The target was a ribonucleoprotein from a Nitrosopumilaceae archaeon, possibly a single domain of it.

Target sequence: MQQNVGKEVLIRLKSNITAKGKLKNFDQHLNLSLKDGNVKSEEKTELFDSMLLRGSDILMVSLSNNDHSKLKH

Starting nanobody, numbered sequentially along the chain: QVQLVESGGGSAQPGGSLRLSCAVSGSLNPGTVTGWFRQAPGKQRELVARIRIGSGDTNYADSVKGRFTISRDNGWNTVYLQSNSLKPEDSAVYYCNVQKMLPPVDVTLVYWGQGTQVTVSS

Co-folded model of the target and the binder:
Amino acid sequence: MQQNVGKEVLIRLKSNITAKGKLKNFDQHLNLSLKDGNVKSEEKTELFDSMLLRGSDILMVSLSNNDHSKLKH
Amino acid sequence: QVQLVESGGGSAQPGGSLRLSCAVSGSLNPGTVTGWFRQAPGKQRELVARIRIGSGDTNYADSVKGRFTISRDNGWNTVYLQSNSLKPEDSAVYYCNVQKMLPPVDVTLVYWGQGTQVTVSS
């Protein structure tokens, strides 16, 4: 997780929500901070300057420049 | 999309007043927190004041309590910072900030304005 700070990630959340942005920070509970990205729900895409995520809502994290990778098992 | 447009910055004399405005476009919800941060050269950005849309609850930095008032115009989706009894120490770039909840997930979307300069002469 530490080696991914500054890289663009795609995150799947509960409720069919996905987020994309640069990984800025994370904590020991895998709460994440993303920068300069977007979040997609079933009907909307919304841009953000920063996004704060609870680790408990995250289903999967993938790097944008690589084949998919999973953060949570 | 939430977009923020700040205005009202400028120069003031010590003891003077300025009223900063932030026009917020896009949909907001009652859990949304809007407010103002400021950053002086060589210092970290710091909270000045915030207000929660639904409840109207406010918080202020100790350095501005009693001098600054945050408010909003429900009809025009605008956030104001009335800055009275200005001091040279209040000189900074002031940034409008929005923190929008995105239920049902526990996610916060954060937005910043471009900033407006406030300069209080010494």
């Amino acid at each position: 997780m530490q080696q991914n700070v500054g890289k663009e990630v795609l995150i799947r959340l509960k409720s069919n929500i996905t987020a994309k942005g640069k990984l800025k920070n994370f904590d020991q509970h895998l709460n994440l901070s993303l920068k300069d990205g977007n979040v997609k729900s079933e009907e909307k895409t919304e841009l953000f300057d920063s996004m704060l995520l609870r680790g408990s809502d995250i289903l999967m994290v993938s790097l944008s420049n690589n084949d998919h990778s999973k953060l949570k098992h | 999309q939430v977009q923020l447009v700040e205005s009202g910055g400028g120069s003031a004399q010590p003891g003077g007043s300025l009223r900063l405005s932030c026009a917020v476009s896009g949909s907001l919800n009652p859990g949304t927190v809007t407010g103002w941060f400021r950053q002086a050269p060589g210092k970290q950005r710091e909270l000045v004041a915030r207000i929660r849309i639904g409840s109207g609850d406010t918080n202020y930095a100790d350095s501005v309590k009693g001098r600054f008032t945050i408010s909003r115009d429900n009809g025009w989706n605008t956030v104001y910072l009335q800055s009275n009894s200005l001091k040279p120490e209040d000189s900074a770039v002031y940034y409008c900030n929005v923190q929008k909840m995105l239920p049902p997930v526990d996610v916060t979307l954060v937005y910043w304005g471009q900033g407006t300069q406030v300069t209080v002469s010494s």

All structures and binding effects described here were computed, and none was measured.

## Variant 1

For p.Val105Tyr/p.Leu109Ser, the predicted call was far worse than the starting design. Both positions lay in the binder's CDR3 loop, where Val105 had rested against the target's Lys14, Ile17 and Asp57, and Leu109 against its Val39, Glu46, Phe48 and Met51. The variant could not be placed reliably on the target. Serine probably left a largely hydrophobic patch uncovered, though the bulkier tyrosine may also have interfered.

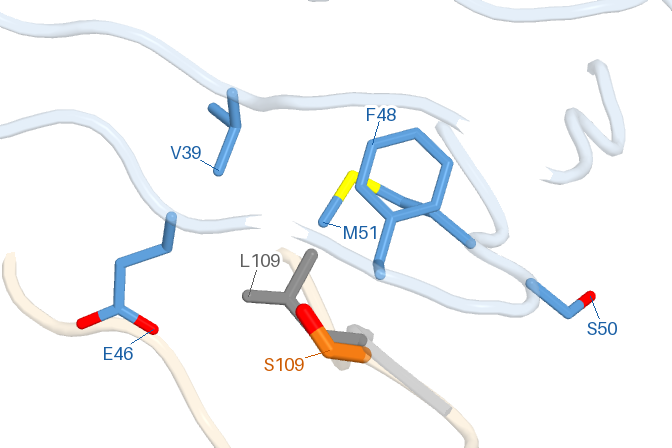
The p.Leu109Ser site, with the old side chain in gray, the new one in orange and target residues Val39, Glu46, Phe48, Ser50 and Met51 in blue. Dashes in these pictures mark polar contacts in a single prediction; the discussion ignores those that don't recur across predictions.

## Variant 2

With p.Leu109Tyr/p.Tyr111His, predicted binding went down sharply, and no trustworthy complex emerged. The binder's Tyr111, also in CDR3, had hydrogen-bonded to the target's Glu46 and Leu47 backbone while lying against Leu47 and Phe48. Histidine may have been too short for that role, or tyrosine too large for the space at 109.

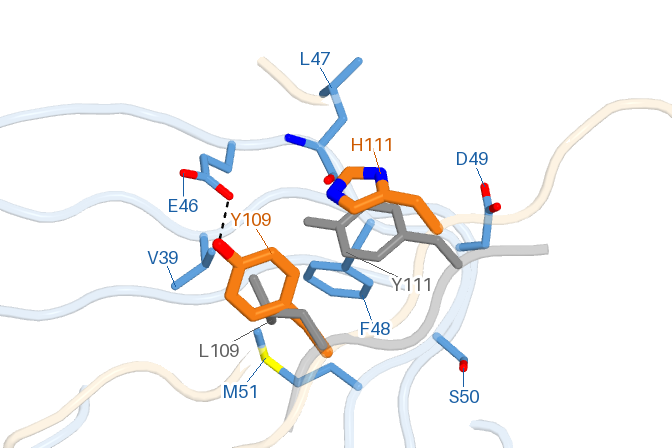
The p.Leu109Tyr/p.Tyr111His replacements beside target residues Val39, Glu46, Leu47, Phe48 and Met51.

## Variant 3

The verdict on p.Asp106Trp/p.Leu109Ile was strongly destabilizing for predicted binding. The binder's Asp106 had met Arg54, in a target loop, through packing, a salt bridge and a hydrogen bond between backbones. Its backbone had also bonded to the target's Asp57. Tryptophan removed the charge, while isoleucine moved the branch at 109 closer to the main chain. With the binding arrangement left uncertain, neither could be singled out.

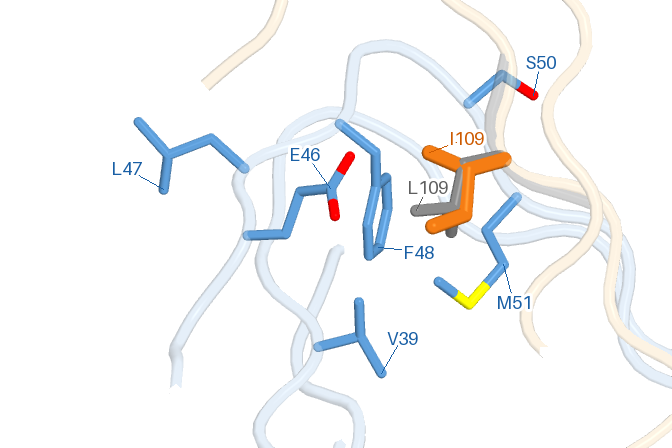
The p.Leu109Ile site with target residues Val39, Glu46, Phe48 and Met51.

## Variant 4

The replacement p.Val110Ile gave a better predicted binder. In CDR3, Val110 had formed main-chain hydrogen bonds with Asp49 and Ser50 of a target strand and touched Ser50. Isoleucine kept all of this and also reached the target's Leu52. Its extra carbon probably added hydrophobic contact while preserving the beta-branched shape that suits strand pairing. This variant became the current lead.

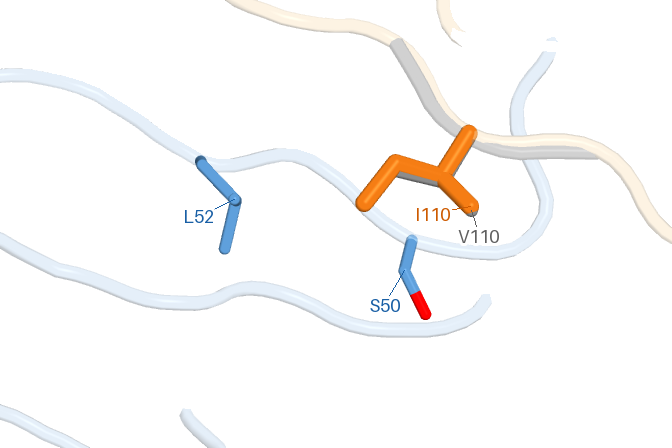
The p.Val110Ile replacement next to target residues Ser50 and Leu52.

## Variant 5

Incorporating p.Val105Ala into the current lead was predicted to reduce affinity. Where valine had contacted the target's Lys14, Ile17 and Asp57, alanine only grazed Ile17. The binder's neighboring Asp106 also lost its main-chain bond with Arg54 and sat near the like charge of the target's Asp57. Hydrophobic bulk at 105 therefore seemed both to cover the target and to help position the next residue.

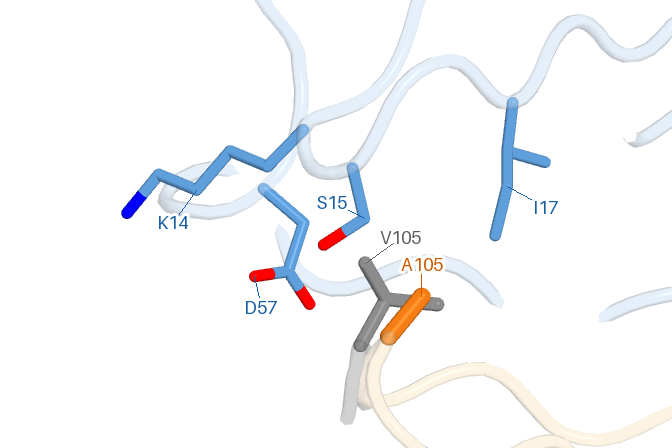
The p.Val105Ala replacement among target residues Lys14, Ser15, Ile17 and Asp57.

## Variant 6

For p.Asp106Leu, the computed call was worse than the current lead. Leucine still leaned against the target's Arg54 and kept the backbone bond to Asp57, but both the salt bridge and the main-chain bond with Arg54 disappeared. A purely nonpolar side chain was probably a poor neighbor for these charged residues.

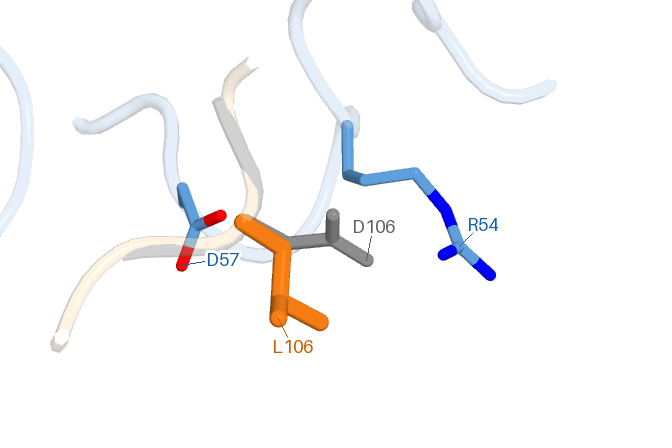
The p.Asp106Leu replacement with target residues Arg54 and Asp57.

## Variant 7

With p.Leu109Phe alone, predicted binding fell steeply, and the nanobody no longer had a dependable position on the target. This isolated the sensitivity of position 109. Phenylalanine is hydrophobic too, so the likely problem was shape: a rigid, flat ring may not have fitted where leucine nestled among the target's Val39, Glu46, Phe48 and Met51.

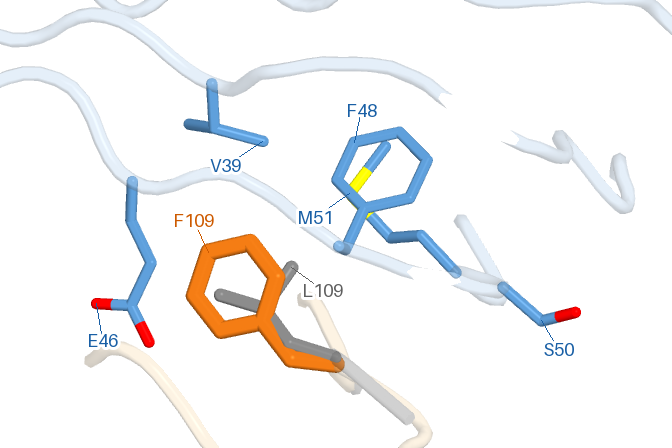
The p.Leu109Phe replacement facing target residues Val39, Glu46, Phe48 and Met51.

## Variant 8

The pair p.Thr108Val/p.Ile110Ser was judged destabilizing for modelled binding. At CDR3 position 108, valine kept threonine's main-chain bond with the target's Leu52. Serine at 110 retained the strand pairing and the Ser50 contact but fell short of Leu52. Elsewhere, the binder's Asp106 lost its main-chain bond with Arg54, and its Leu109 lost contact with Glu46. The uncovered Leu52 was a plausible cause, although the replacements were not tested separately.

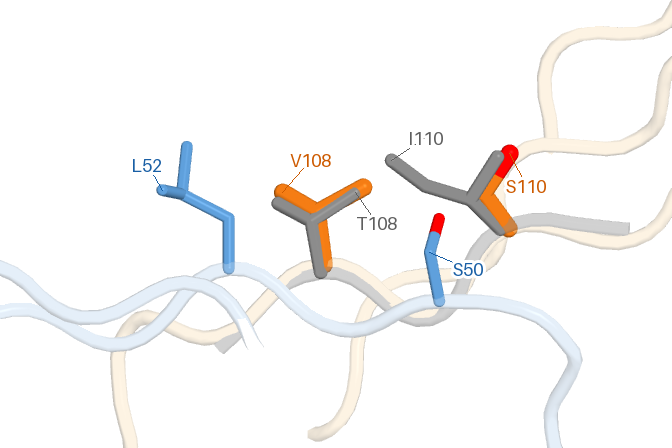
The p.Thr108Val/p.Ile110Ser replacements alongside target residues Ser50 and Leu52.

## Variant 9

The replacement p.Ile110Met produced a worse predicted binder than the current lead. The contacts did not explain this, since methionine bonded to the target's Asp49 and Ser50 backbone and touched Ser50 and Leu52 just as isoleucine had. Possibly the flexible, unbranched side chain supported the extended strand less well.

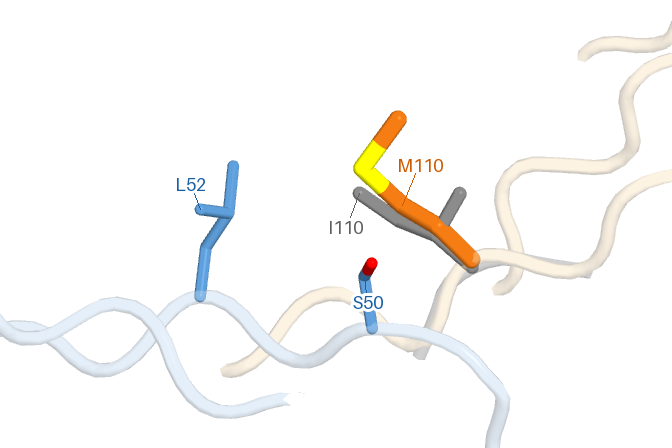
The p.Ile110Met replacement with target residues Ser50 and Leu52.

## Variant 10

Incorporating p.Asp106Glu was predicted to leave affinity about the same. Glutamate preserved the packing and salt bridge with the target's Arg54 and the backbone bond to Asp57, losing only the main-chain bond with Arg54. Leucine had lost that bond too and fared worse, which suggested that side-chain polarity or charge mattered more. The current lead stayed in place, with Asp106.

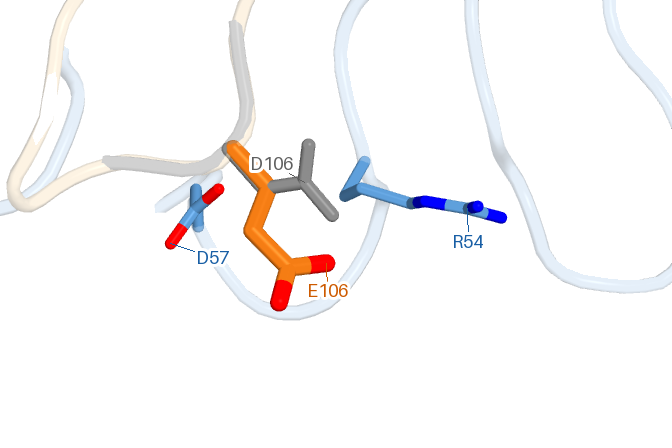
The p.Asp106Glu replacement near target residues Arg54 and Asp57.

## Variant 11

For p.Leu102Ile/p.Asp106Glu, the predicted call was worse. The binder's Leu102, in CDR3, had sat against the target's Val39, whereas isoleucine only brushed Val39 and Glu46. Glutamate this time lacked the salt bridge to Arg54 as well as the main-chain bond. Because p.Asp106Glu alone had been neutral, the loss pointed to Ile102, either through looser packing or through its effect on the rest of the loop.

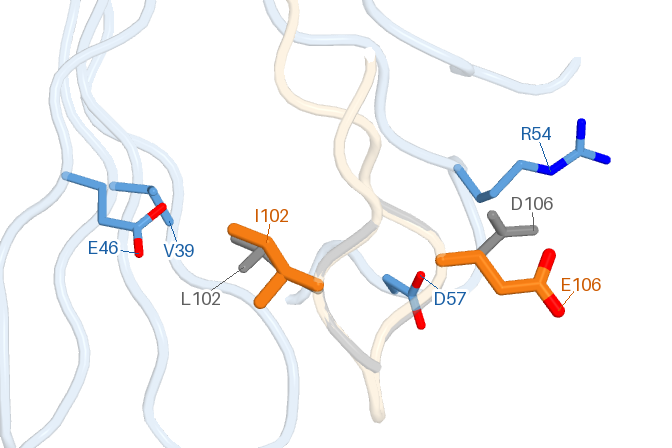
The p.Leu102Ile/p.Asp106Glu replacements with target residues Val39, Glu46, Arg54 and Asp57.

## Variant 12

With p.Val107Pro/p.Tyr111Phe, computed binding dropped a long way, and no reliable complex was obtained. The binder's Val107 had covered the target's Met51 and Leu53 from within the stretch of CDR3 that paired with the target strand. Proline restricts the backbone and could have distorted that stretch. Phenylalanine also removed the hydroxyl available for hydrogen bonding at 111, so the cause remained unresolved.

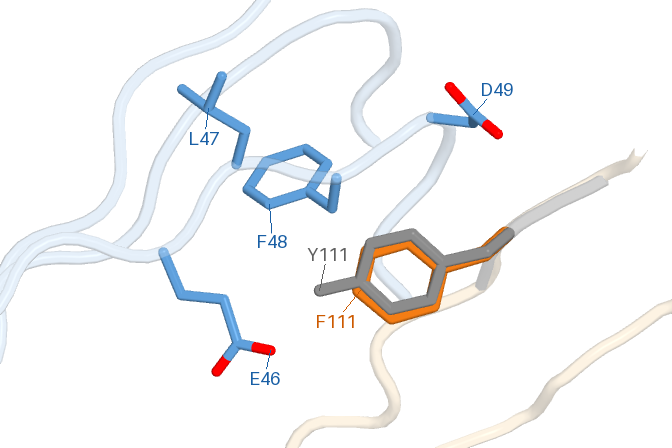
The p.Tyr111Phe site with target residues Glu46, Leu47, Phe48 and Asp49.

## Variant 13

The verdict on p.Leu109Pro/p.Ile110Thr was heavily destabilizing for predicted binding, with no credible placement on the target. Proline removed leucine's reach toward the target's Val39, Phe48 and Met51 and lacks a backbone NH, a likely liability in a paired strand. Threonine kept the branching at 110 but offered less hydrophobic surface to the target's Leu52. Either could have contributed.

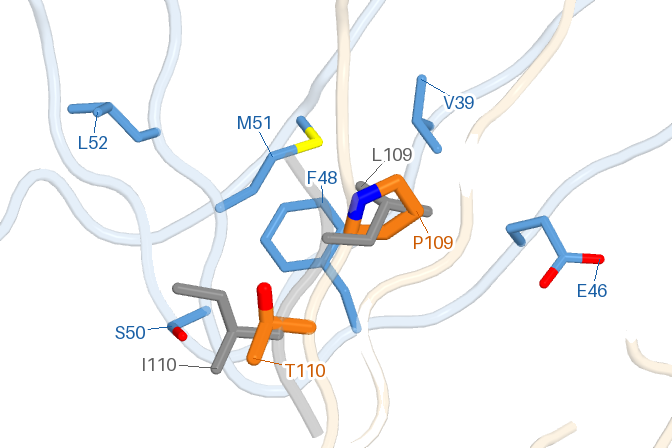
The p.Leu109Pro/p.Ile110Thr replacements beside target residues Val39, Phe48, Ser50, Met51 and Leu52.

## Variant 14

The pair p.Asp106Asn/p.Tyr111Trp made a better predicted binder. Asparagine gave up the salt bridge but kept the packing against the target's Arg54 and the backbone bonds to Arg54 and Asp57. Tryptophan lay against the target's Glu46 and Phe48 and still bonded to the Leu47 backbone, although the hydrogen bond to Glu46 and the packing against Leu47 were gone. The binder's Leu109 also lost touch with Glu46.

The larger ring may have covered the surface better, and a neutral amide may have been more comfortable near Asp57, but neither effect was isolated. Both replacements entered the current lead.

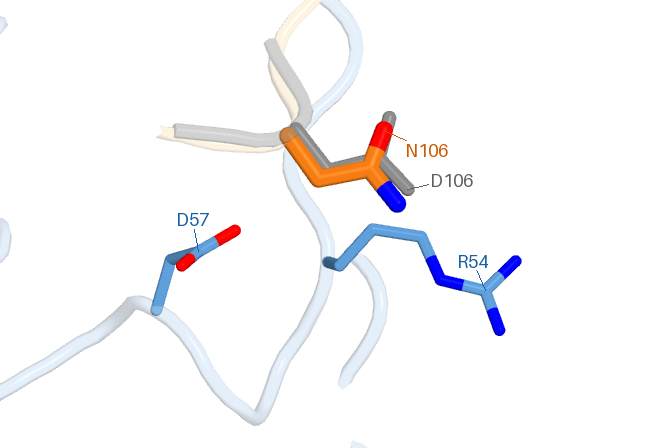
The p.Asp106Asn site with target residues Arg54 and Asp57.

## Variant 15

Incorporating p.Val105Leu/p.Thr108Ile was predicted to boost affinity further. Leucine kept valine's contacts with the target's Lys14, Ile17 and Asp57 and extended to Leu13. Isoleucine retained the main-chain bond with the target's Leu52 and added side-chain packing against it, which threonine had not provided in the current lead. The extra hydrophobic contact apparently outweighed the loss of the main-chain bond between the binder's Asn106 and Arg54. Both replacements were carried forward, with their individual shares unknown.

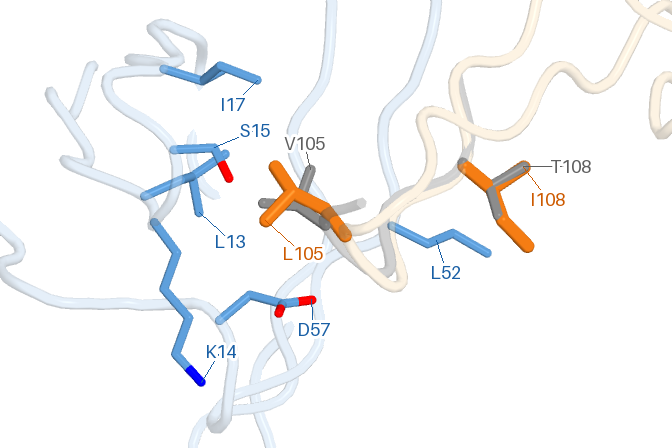
The p.Val105Leu/p.Thr108Ile replacements among target residues Leu13, Lys14, Ile17, Leu52 and Asp57.

## Variant 16

For p.Leu102Phe/p.Leu109Phe, the computed call was far worse than the current lead, and the binding arrangement became uncertain. Both leucines had touched the target's Val39, with Leu109 also meeting Phe48 and Met51. Since p.Leu109Phe alone had caused a similar collapse in an earlier lead, it was probably sufficient here, and little could be inferred about Phe102.

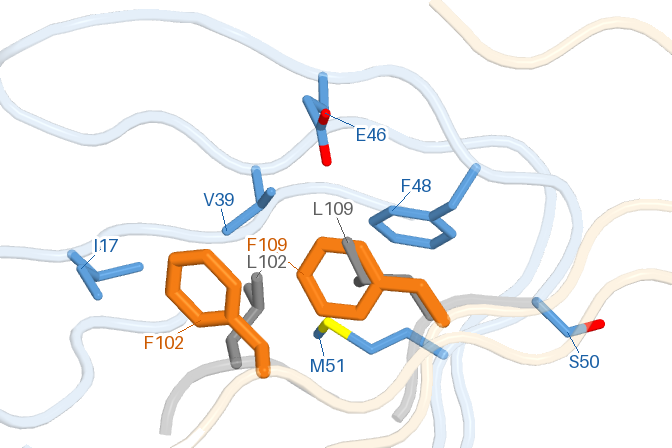
The p.Leu102Phe/p.Leu109Phe replacements with target residues Ile17, Val39, Phe48 and Met51.

## Variant 17

With p.Val107Ile/p.Trp111Ser, predicted binding went down markedly. Isoleucine kept contact with the target's Met51 but lost Leu53. Serine only skimmed the target's Asp49, giving up tryptophan's packing against Glu46 and Phe48 and its bond to the Leu47 backbone. The binder's framework residue Gln1 lost its own bond to that backbone, while Leu109 regained contact with Glu46. Removing the large ring was the likelier cause, though Ile107 may have added to the loss.

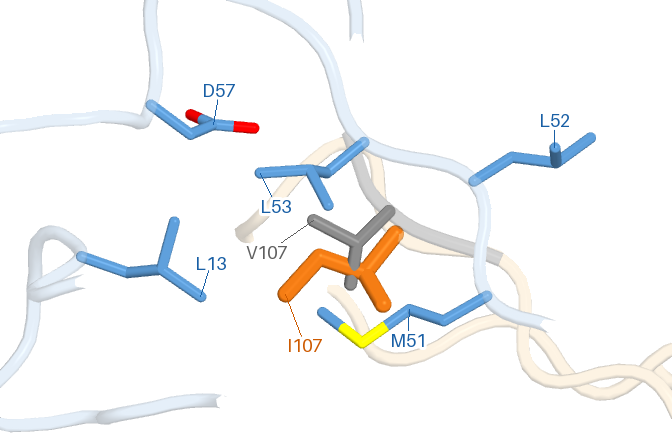
The p.Val107Ile site with target residues Leu13, Met51, Leu52, Leu53 and Asp57.

## The resulting design

The best design overall was variant 15, carrying p.Val105Leu/p.Asp106Asn/p.Thr108Ile/p.Val110Ile/p.Tyr111Trp relative to the start. It was predicted to bind far better than the starting nanobody, and its interface was modelled with confidence.

Final sequence: QVQLVESGGGSAQPGGSLRLSCAVSGSLNPGTVTGWFRQAPGKQRELVARIRIGSGDTNYADSVKGRFTISRDNGWNTVYLQSNSLKPEDSAVYYCNVQKMLPPLNVILIWWGQGTQVTVSS

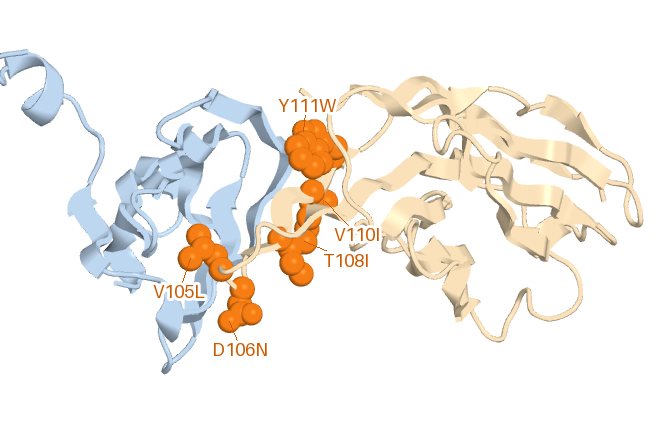
The whole final complex, with the target in pale blue, the binder in pale orange and the side chains that differ from the start as orange spheres.

## What the target favored

The predictions favored a CDR3 that ran along the target strand around Asp49 to Leu52, held by backbone hydrogen bonds from binder positions 108 and 110 and framework residue Trp112. Isoleucine at 108 and 110 combined a strand-friendly shape with coverage of the target's Leu52. On the binder strand's other face, Val107 met the target's Met51 and Leu53, and Leu109 met Val39, Phe48 and Met51. Every variant that replaced Leu109 was predicted to bind far worse, although only phenylalanine was tried alone.

Around this core, the preferred binder had leucine at 102 against the target's Val39, leucine at 105 toward Leu13 and Ile17, and a large aromatic residue at 111 over Glu46 and Phe48. Position 106 appeared to need a polar side chain beside Arg54, with a salt bridge optional. The binder's Gln1 bonded to the Leu47 backbone, and its Lys100 formed a salt bridge with Glu46 while sitting near the like-charged Lys44; neither was varied.

The predictions argued against a ring at 109, alanine at 105, leucine at 106 and methionine at 110. On the less direct evidence of paired replacements, they also disfavored isoleucine at 102, proline within the pairing strand and small polar side chains at 109 to 111.